The target is the ricin B lectin domain-containing protein from Rhizopus.

Target sequence: MEHNRLFYIRQIGDDGKKYVGVTSNSSQINSHLTVEPKKANDYDGKQVWYFDDNNQLVNVFTGHLIGYDNSDPGLPGVPVLMQKPNERSPEFQWAYDTNTKRIYNKVKGQDAEWWPHYQNDRAYIVVKKGAHQDPNWDKFEIIYKNK

Starting minibinder: MELSPEEQAEMERIMDPIHDVVEQLIVDFRAKFGSSDEMNELFHRLKERLRKVLRRVLKPEILARNQ

Predicted structure:
């Protein structure tokens, strides 16, 4: 996994044209990640990501890293945008498995794999594994932008 | 006057590598100096001004090619 390189995160399943990103209001802490079609004019970098030198996943637009919110008792944690903390906790470290094509938290492993949750014509990322007929539903492709 | 979808895609193709350079510089800056909301606001303003200038320069060139 290359550090400090820009990439898109594409959901392989569904129509294969959805990308992980943030909204304009995602500067707030604990904001959820979105799964939406690629933005034609994403000069702000809302769908652009990189891993920093500590394997923290960072959104280019917000400059915020991905945390892990355990506040919902119905879900076993959810990846959310957080301002970069001073401490380097393993809970803020994510990884991509090139064999399974899944994104997971390094502390929780397969108990915290990203799952696209589609509700009311919106999709966001959760870490509670659901059920879907598409075997590629929760698989992602890391697409590096040019150098 | 508005660009067609094809003309908008051409504008994006020209602008994309420029924005990639700027985004990589932002990443490199954060790696060296850290991140703050104040710096990120300055980066947003820089990218917005750059986008406006590039569109102002490119739009008439693209429209002229399709006349």
């Amino acid at each position: 996994m290359e550090h400090n390189r820009l990439f898109y995160i594409r959901q392989i399943g569904d129509d294969g044209k959805k990308y992980v990103g943030v909204t304009s209001n995602s500067s707030q802490i604990n904001s959820h990640l979105t799964v939406e079609p690629k933005k034609a004019n994403d000069y702000d970098g809302k769908q652009v990501w990189y891993f920093d030198d500590n394997n923290q996943l960072v959104n280019v637009f917000t400059g915020h890293l991905i945390g892990y919110d355990n506040s919902d008792p119905g879900l076993p944690g959810v990846p959310v945008l957080m301002q970069k903390p001073n401490e380097r906790s393993p809970e803020f470290q994510w990884a991509y498995d090139t064999n399974t094509k899944r994104i997971y938290n390094k502390v929780k492993g397969q108990d915290a794999e990203w799952w696209p949750h589609y509700q009311n014509d919106r999709a966001y990322i959760v870490v509670k594994k659901g059920a879907h007929q598409d075997p590629n539903w929760d698989k992602f492709e890391i697409i590096y932008k040019n150098k | 006057m508005e660009l067609s979808p094809e003309e908008q895609a051409e504008m994006e193709r020209i602008m994309d590598p420029i924005h990639d350079v700027v985004e990589q510089l932002i990443v490199d800056f954060r790696a060296k100096f850290g991140s703050s909301d104040e710096m990120n606001e300055l980066f947003h303003r820089l990218k917005e001004r750059l986008r406006k200038v590039l569109r102002r320069v490119l739009k008439p060139e693209i429209l002229a090619r399709n006349q």

Every structure and binding outcome here comes from prediction, and none has been measured.

## Mutant 1

Does E12M+H19L+R30L+D37S improve, impair or maintain binding? It is predicted to impair it severely. In the starting binder, Glu12 and His19 rest against target Asn41 and Tyr43, while Arg30 and Asp37 hydrogen-bond to the target's Val60 backbone and His64. The mutant cannot be placed reliably, so we cannot tell which mutation does the damage.

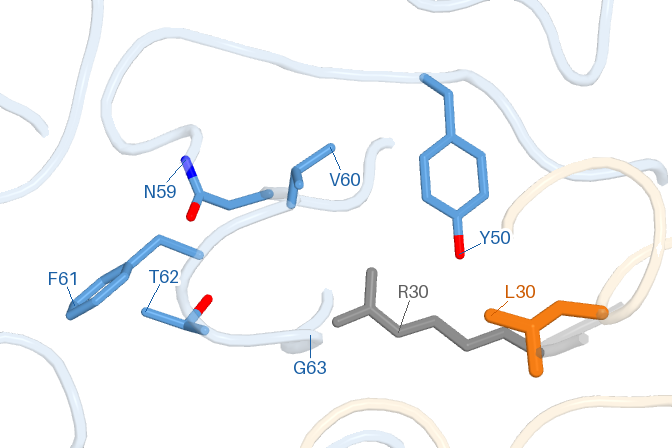
R30L near target Tyr50 and Val60, with the old side chain gray, the new one orange and target residues blue. The close-ups each come from a single predicted structure, whose polar contacts are dashed; a bond that most other predictions lack is treated as absent in the text.

## Mutant 2

Would E12M alone lose grip on the target? No, its predicted grip stays about the same. Glu12, on the binder's first helix, leans on target Asn41, whereas methionine only grazes Ala40, Asn41 and Tyr43 there. The glutamate's contact seems dispensable.

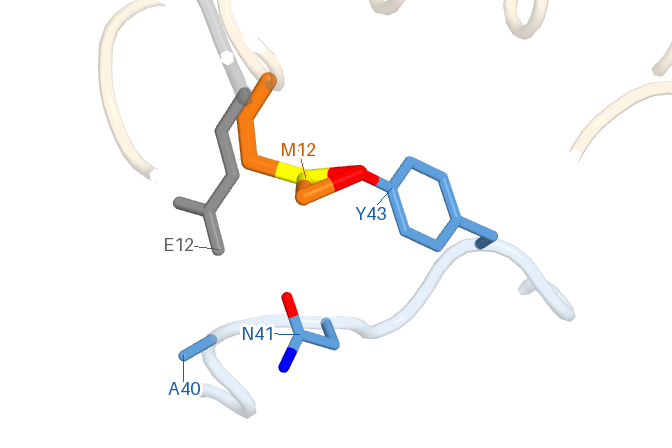
E12M beside target Ala40, Asn41 and Tyr43.

## Mutant 3

Can we order Q8A+N40W+K47L+R55V without worrying about binding? No, predicted binding drops sharply. Binder Gln8 and Arg55 hardly reach the target, but Asn40 and Lys47, on the second helix, hydrogen-bond to its backbone at Thr62 and Asp44. Losing those bonds or accommodating a bulky tryptophan could be costly, though no dependable pose emerges to tell us.

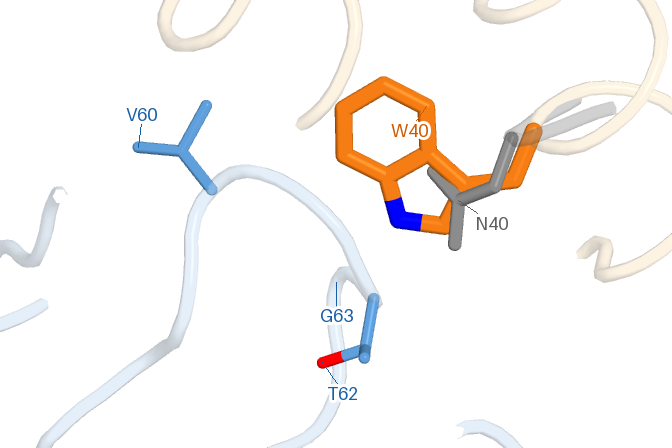
N40W laid onto the earlier design's pose, near target Val60, Thr62 and Gly63.

## Mutant 4

True or false: E12A+R55T would outperform the running best. False, the two are predicted to roughly tie. Binder Ala12 only brushes target Asn41 and Tyr43, and Thr55 gives up arginine's faint touch on the same pair. Either neither mutation matters much, or their effects cancel.

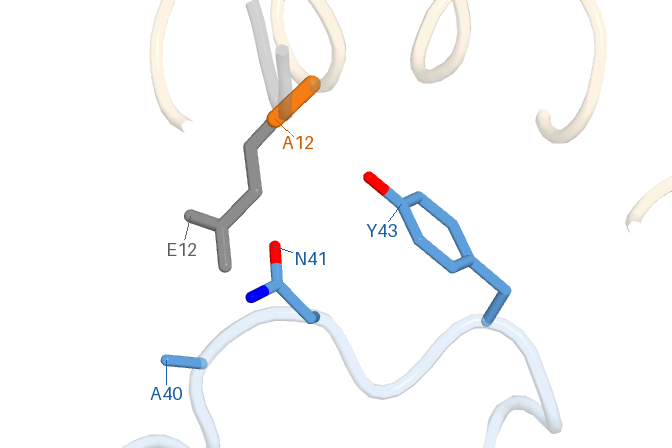
E12A beside target Ala40, Asn41 and Tyr43.

## Mutant 5

What should R30Y do to binding? The prediction is a large loss. Binder Arg30 donates a hydrogen bond to the backbone of target Val60, while tyrosine merely skims target Tyr50. A rigid ring probably cannot reproduce arginine's flexible reach, and new contacts elsewhere, with target Tyr43 and Phe61, do not compensate.

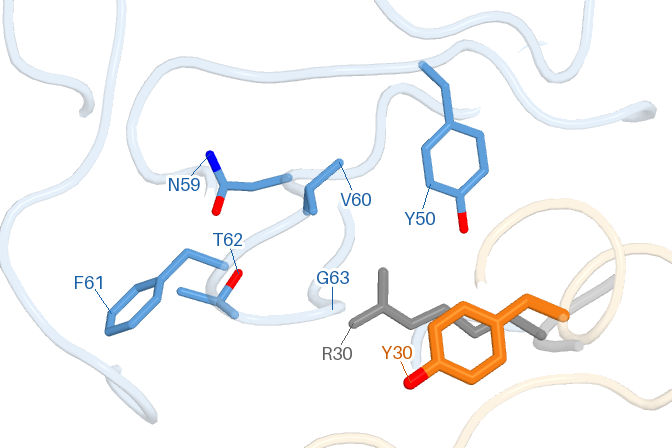
R30Y near target Tyr50, Val60 and Phe61.

## Mutant 6

If we made E12D, would its grip loosen? No, the modelled grip is much the same. The shorter acid trades packing against target Asn41 for a hydrogen bond to target Tyr43, apparently an even exchange.

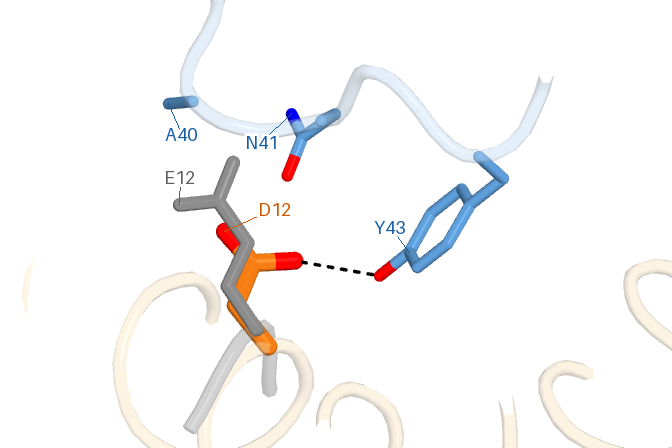
E12D beside target Asn41 and Tyr43.

## Mutant 7

Is E12D+R30P safe to order? No, binding is expected to fall steeply, and no reliable pose is found. Since E12D alone is neutral, suspicion falls on binder Pro30, which cannot supply arginine's hydrogen bond to target Val60 and may also distort the first helix.

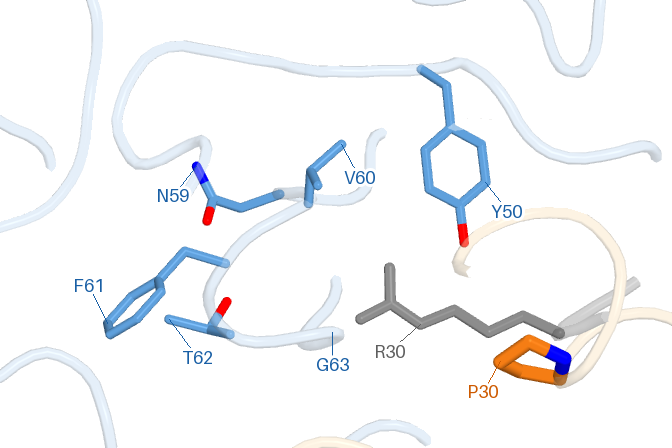
R30P near target Tyr50 and Val60.

## Mutant 8

True or false: E12A alone would beat the running best. True, it is predicted to bind better. Alanine replaces packing against target Asn41 with only light contact, but binder Asp16, a helical turn away, gains a hydrogen bond to target Tyr43. Perhaps the small, helix-favoring residue lets its neighbor settle in. The earlier tie now suggests that R55T offsets this benefit. We carry E12A forward.

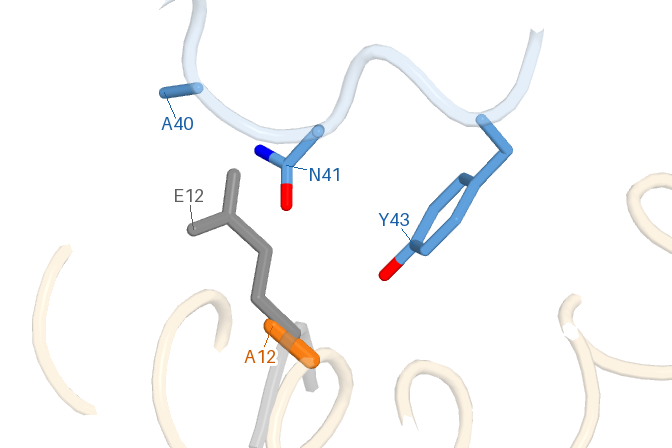
E12A with target Ala40, Asn41 and Tyr43.

## Mutant 9

Will M15Q help, hurt or change little? It changes predicted binding little. Glutamine lies against target Tyr43 as methionine does, so a flexible chain of similar length may suffice here. Binder Asp20 loses a contact with target Asn146, and we keep Met15.

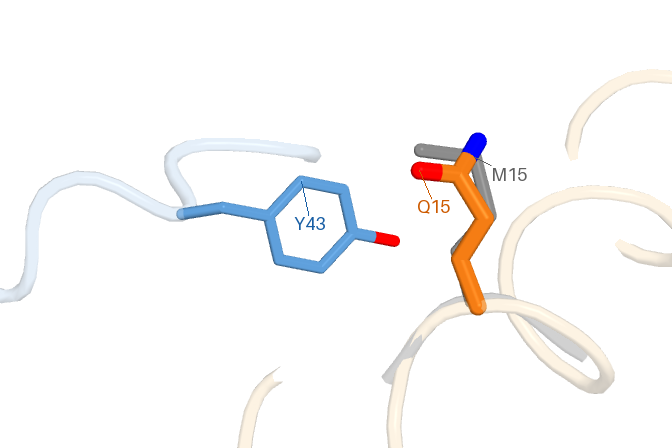
M15Q beside target Tyr43.

## Mutant 10

Would D16E+E23M+S35N+H44R lose grip? No, its predicted grip tightens, and it becomes the running best. Binder Glu23 touches target Val60 and forms a salt bridge with target Lys145. Methionine gives up the bridge and spreads across the target's Leu6, Tyr43, Gly45, Val48 and Val60, a largely nonpolar patch that should suit it.

Binder Glu16 pairs with target Lys145, replacing Asp16's contacts with target Tyr43. In the binder's loop, Asn35 hydrogen-bonds to target Gly63 and Asn86, where serine scarcely made contact. Binder Arg44 preserves histidine's packing and backbone bond at target Phe61. The mutations arrive together, so none earns the credit alone.

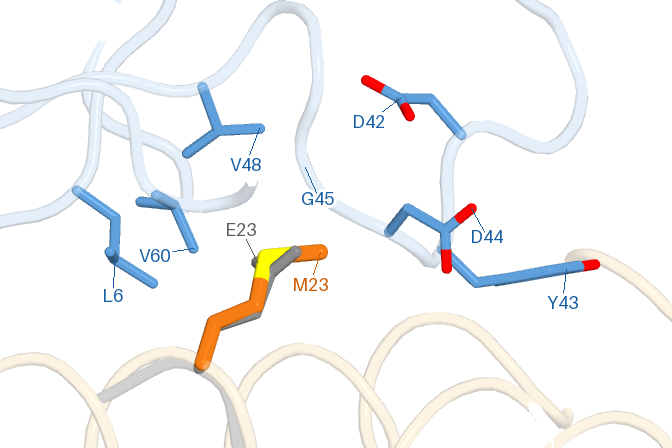
E23M among target Leu6, Tyr43, Gly45, Val48 and Val60.

## Mutant 11

Can we order D37E without fear of losing binding? Yes, predicted binding holds steady. In the running best, Asp37 only just reaches target His64; the longer glutamate hydrogen-bonds to it and meets target Lys84. These added contacts bring no evident benefit, so Asp37 stays.

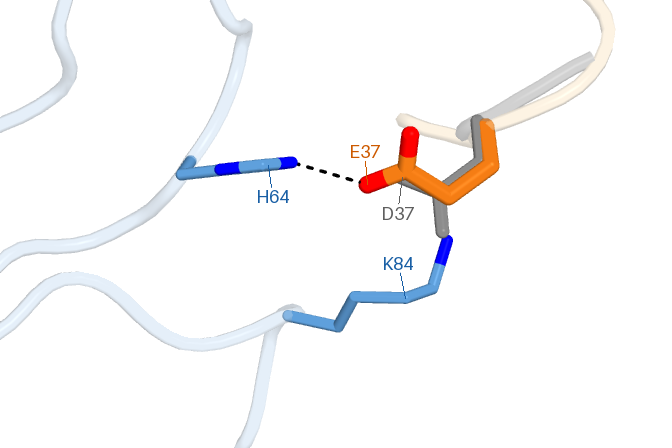
D37E beside target His64 and Lys84.

## Mutant 12

True or false: A12V+H19D+M23Y+N40H would outperform the running best. False, it is predicted to do far worse. Each new side chain finds a partner: Val12 and Asp19 both touch target Tyr43, Tyr23 keeps much of methionine's patch, and His40 bonds to the target backbone at Val60 and Phe61 instead of Thr62.

Elsewhere, however, binder Arg30 and Asn35 lose their bonds to the target backbone, and Arg44 no longer packs against target Phe61. The larger residues may be making their contacts at the expense of more valuable ones.

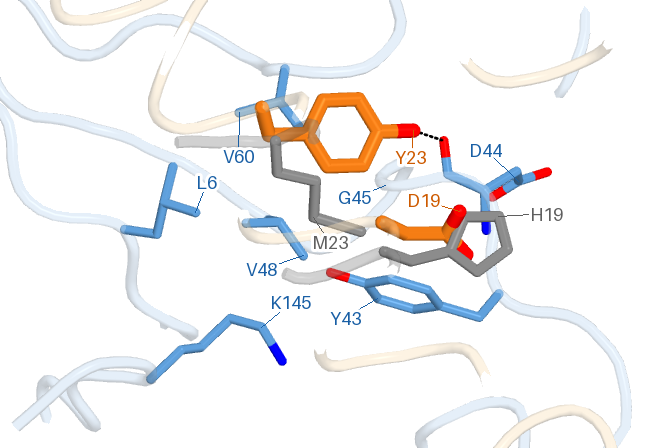
M23Y and H19D near target Leu6, Tyr43, Asp44 and Val60.

## Mutant 13

Does R30E+A31D+R44K+K47H improve, impair or maintain binding? It greatly impairs predicted binding, leaving no trustworthy pose. Binder Arg30, Arg44 and Lys47 all donate hydrogen bonds to the target backbone, a job glutamate cannot do at position 30. Binder Ala31 lies near target Asp53, so an acid there might add repulsion.

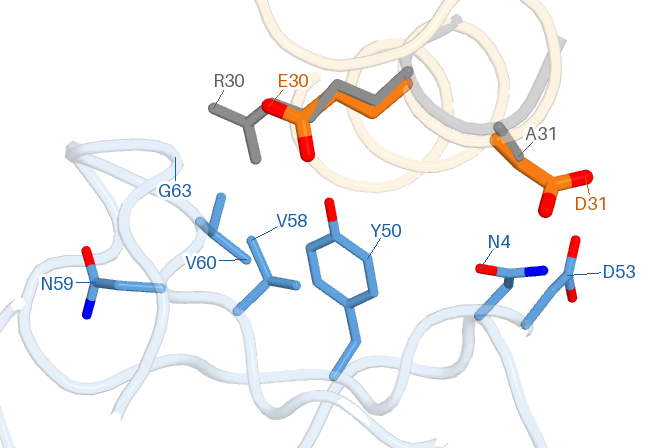
R30E and A31D laid onto the earlier design's pose, near target Tyr50, Asp53 and Val60.

## Mutant 14

Would H19G+R30E+R44K+K47P loosen the binder's hold? Yes, the predicted hold is far weaker, and its position is uncertain. Glycine removes the side chain that rests on target Tyr43, while the other mutations replace the residues bonding to target Val60, Phe61 and Asp44. Glycine and proline also tend to destabilize helices, so several causes are plausible.

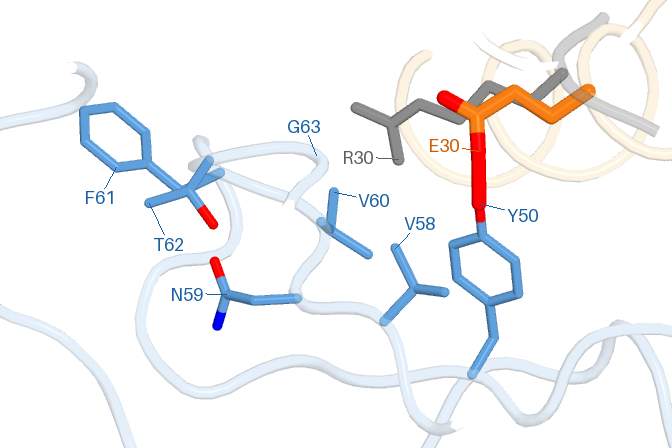
R30E near target Tyr50, Val60 and Phe61.

## Mutant 15

Can we order E16Q+K47L without worry? Yes, binding is predicted to improve, and we carry both mutations forward. Binder Gln16 exchanges the salt bridge with target Lys145 for packing against target Tyr43. Leu47 still touches target Asp44 but lacks lysine's hydrogen bond. Binder Arg51 also loses its salt bridge to that aspartate, and Met23 its contact with target Leu6. The contacts do not readily explain the gain, though uncharged side chains may cost less to withdraw from water.

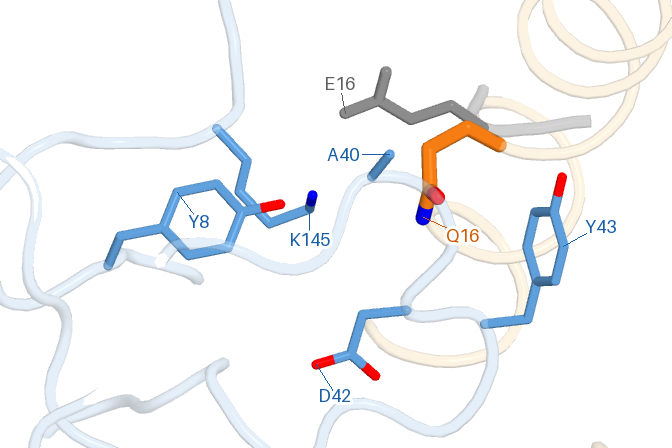
E16Q near target Tyr43 and Lys145.

## Mutant 16

True or false: M11I+D20E+R30A+R44N would beat the running best. False, it falls far behind in prediction, with no credible pose. Binder Met11 is peripheral, and D20E keeps the charge that pairs with target Lys145. The likelier culprits are Ala30 and Asn44, both much shorter than the arginines that reach the target backbone from Val60 to Thr62.

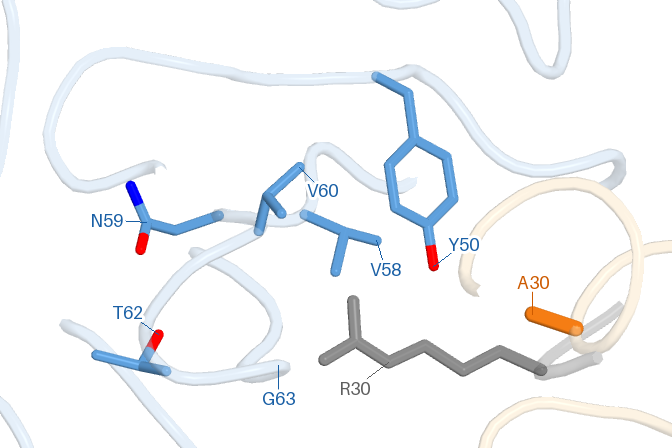
R30A near target Tyr50, Val60 and Thr62.

## Mutant 17

What do you expect from R30L alone? Predicted binding weakens. Leucine only brushes target Tyr50 and cannot make the bond to target Val60. Binder Asn40 also loses its bond to target Thr62, although Gln24 gains contact with target Leu6. As with tyrosine, hydrophobic bulk seems a poor substitute for arginine's polar tip.

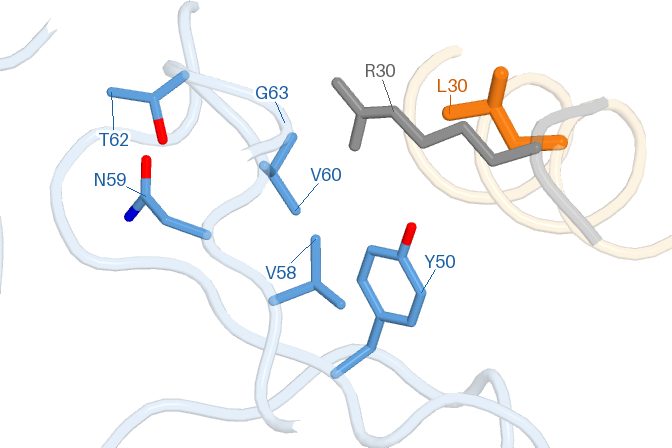
R30L near target Tyr50, Val60 and Thr62.

## Mutant 18

If A12R+S36Q+N40T+R51Q were made, would it lose grip? Yes, the computed grip loosens greatly. Binder Arg12 and Gln51 both gain hydrogen bonds to target Asn41, and Gln36 just reaches target Asn86. But Thr40 loses asparagine's bond to target Thr62, Arg44 loses its bond to target Phe61, and positions 15 and 51 stop packing against target Tyr43. These losses probably outweigh the additions.

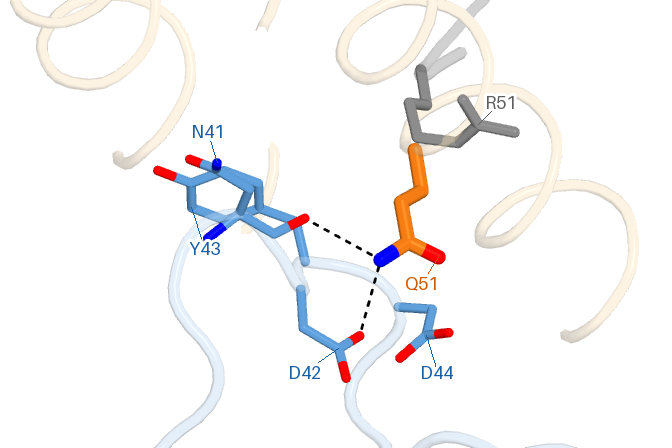
R51Q beside target Asn41, Tyr43 and Asp44.

## Mutant 19

Could we order A12K+S36W+D37L+R51S and keep binding? Yes, binding is expected to stay about level. Binder Lys12 bonds to the backbone of target Ala40 but sits near the like charge of target Lys38. Trp36, like serine before it, finds no lasting partner. Leu37 swaps a bond to target His64 for contact with target Pro85, and Ser51 nearly lets go of target Tyr43. These positions may be tolerant, or the effects may cancel. The running best is unchanged.

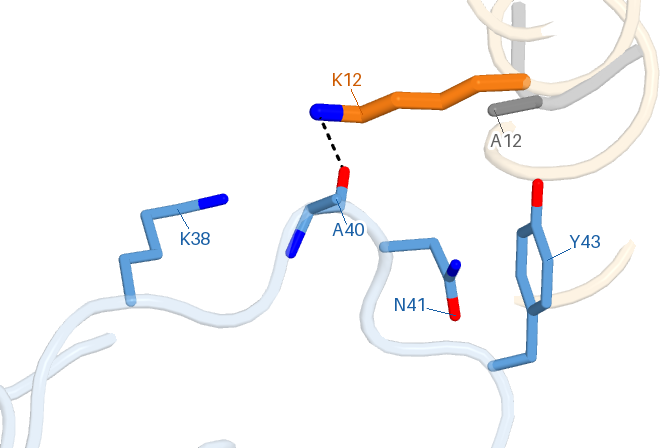
A12K near target Lys38, Ala40 and Asn41.

## What the predictions favor

The best design overall is mutant 15, which differs from the start by E12A+D16Q+E23M+S35N+H44R+K47L. It is predicted to bind far better than the start, with a confidently modelled interface.

Final sequence: MELSPEEQAEMARIMQPIHDVVMQLIVDFRAKFGNSDEMNELFRRLLERLRKVLRRVLKPEILARNQ

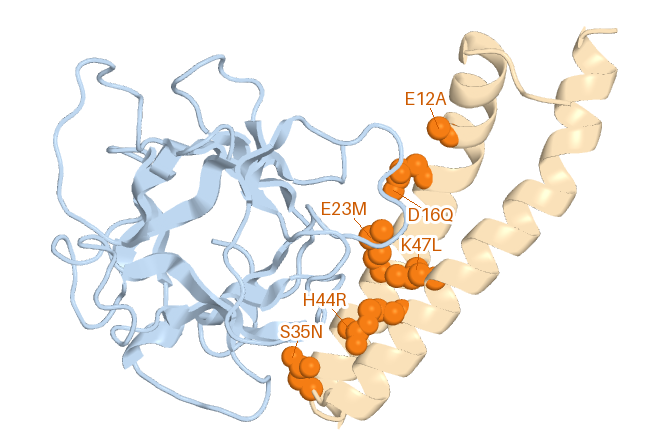
The final complex, with the target pale blue, the binder pale orange and side chains that differ from the start as orange spheres.

So what does this target want? The predictions favor hydrogen-bond donors along its backbone from Val60 to Gly63, supplied by binder Arg30, Asn35, Asn40 and Arg44. The case for Arg30 is strongest, since every replacement fares worse, including two made alone. Mutants that replace Asn40 also suffer, but always carry other mutations.

They also favor surrounding target Tyr43 with side chains long enough to pack against it, here binder Met15, Gln16, His19 and Arg51. Nonpolar Met23 and Leu47 meet target Val60 and Asp44, though each arrives as part of a group. Binder Asp20 supplies an acid for target Lys145, while Gln24 and Val27 engage target Asn4. At binder position 12, small alanine does best.

The changes to avoid are those that trade the backbone bonds for extra contacts elsewhere and, more tentatively, proline or glycine within the helices.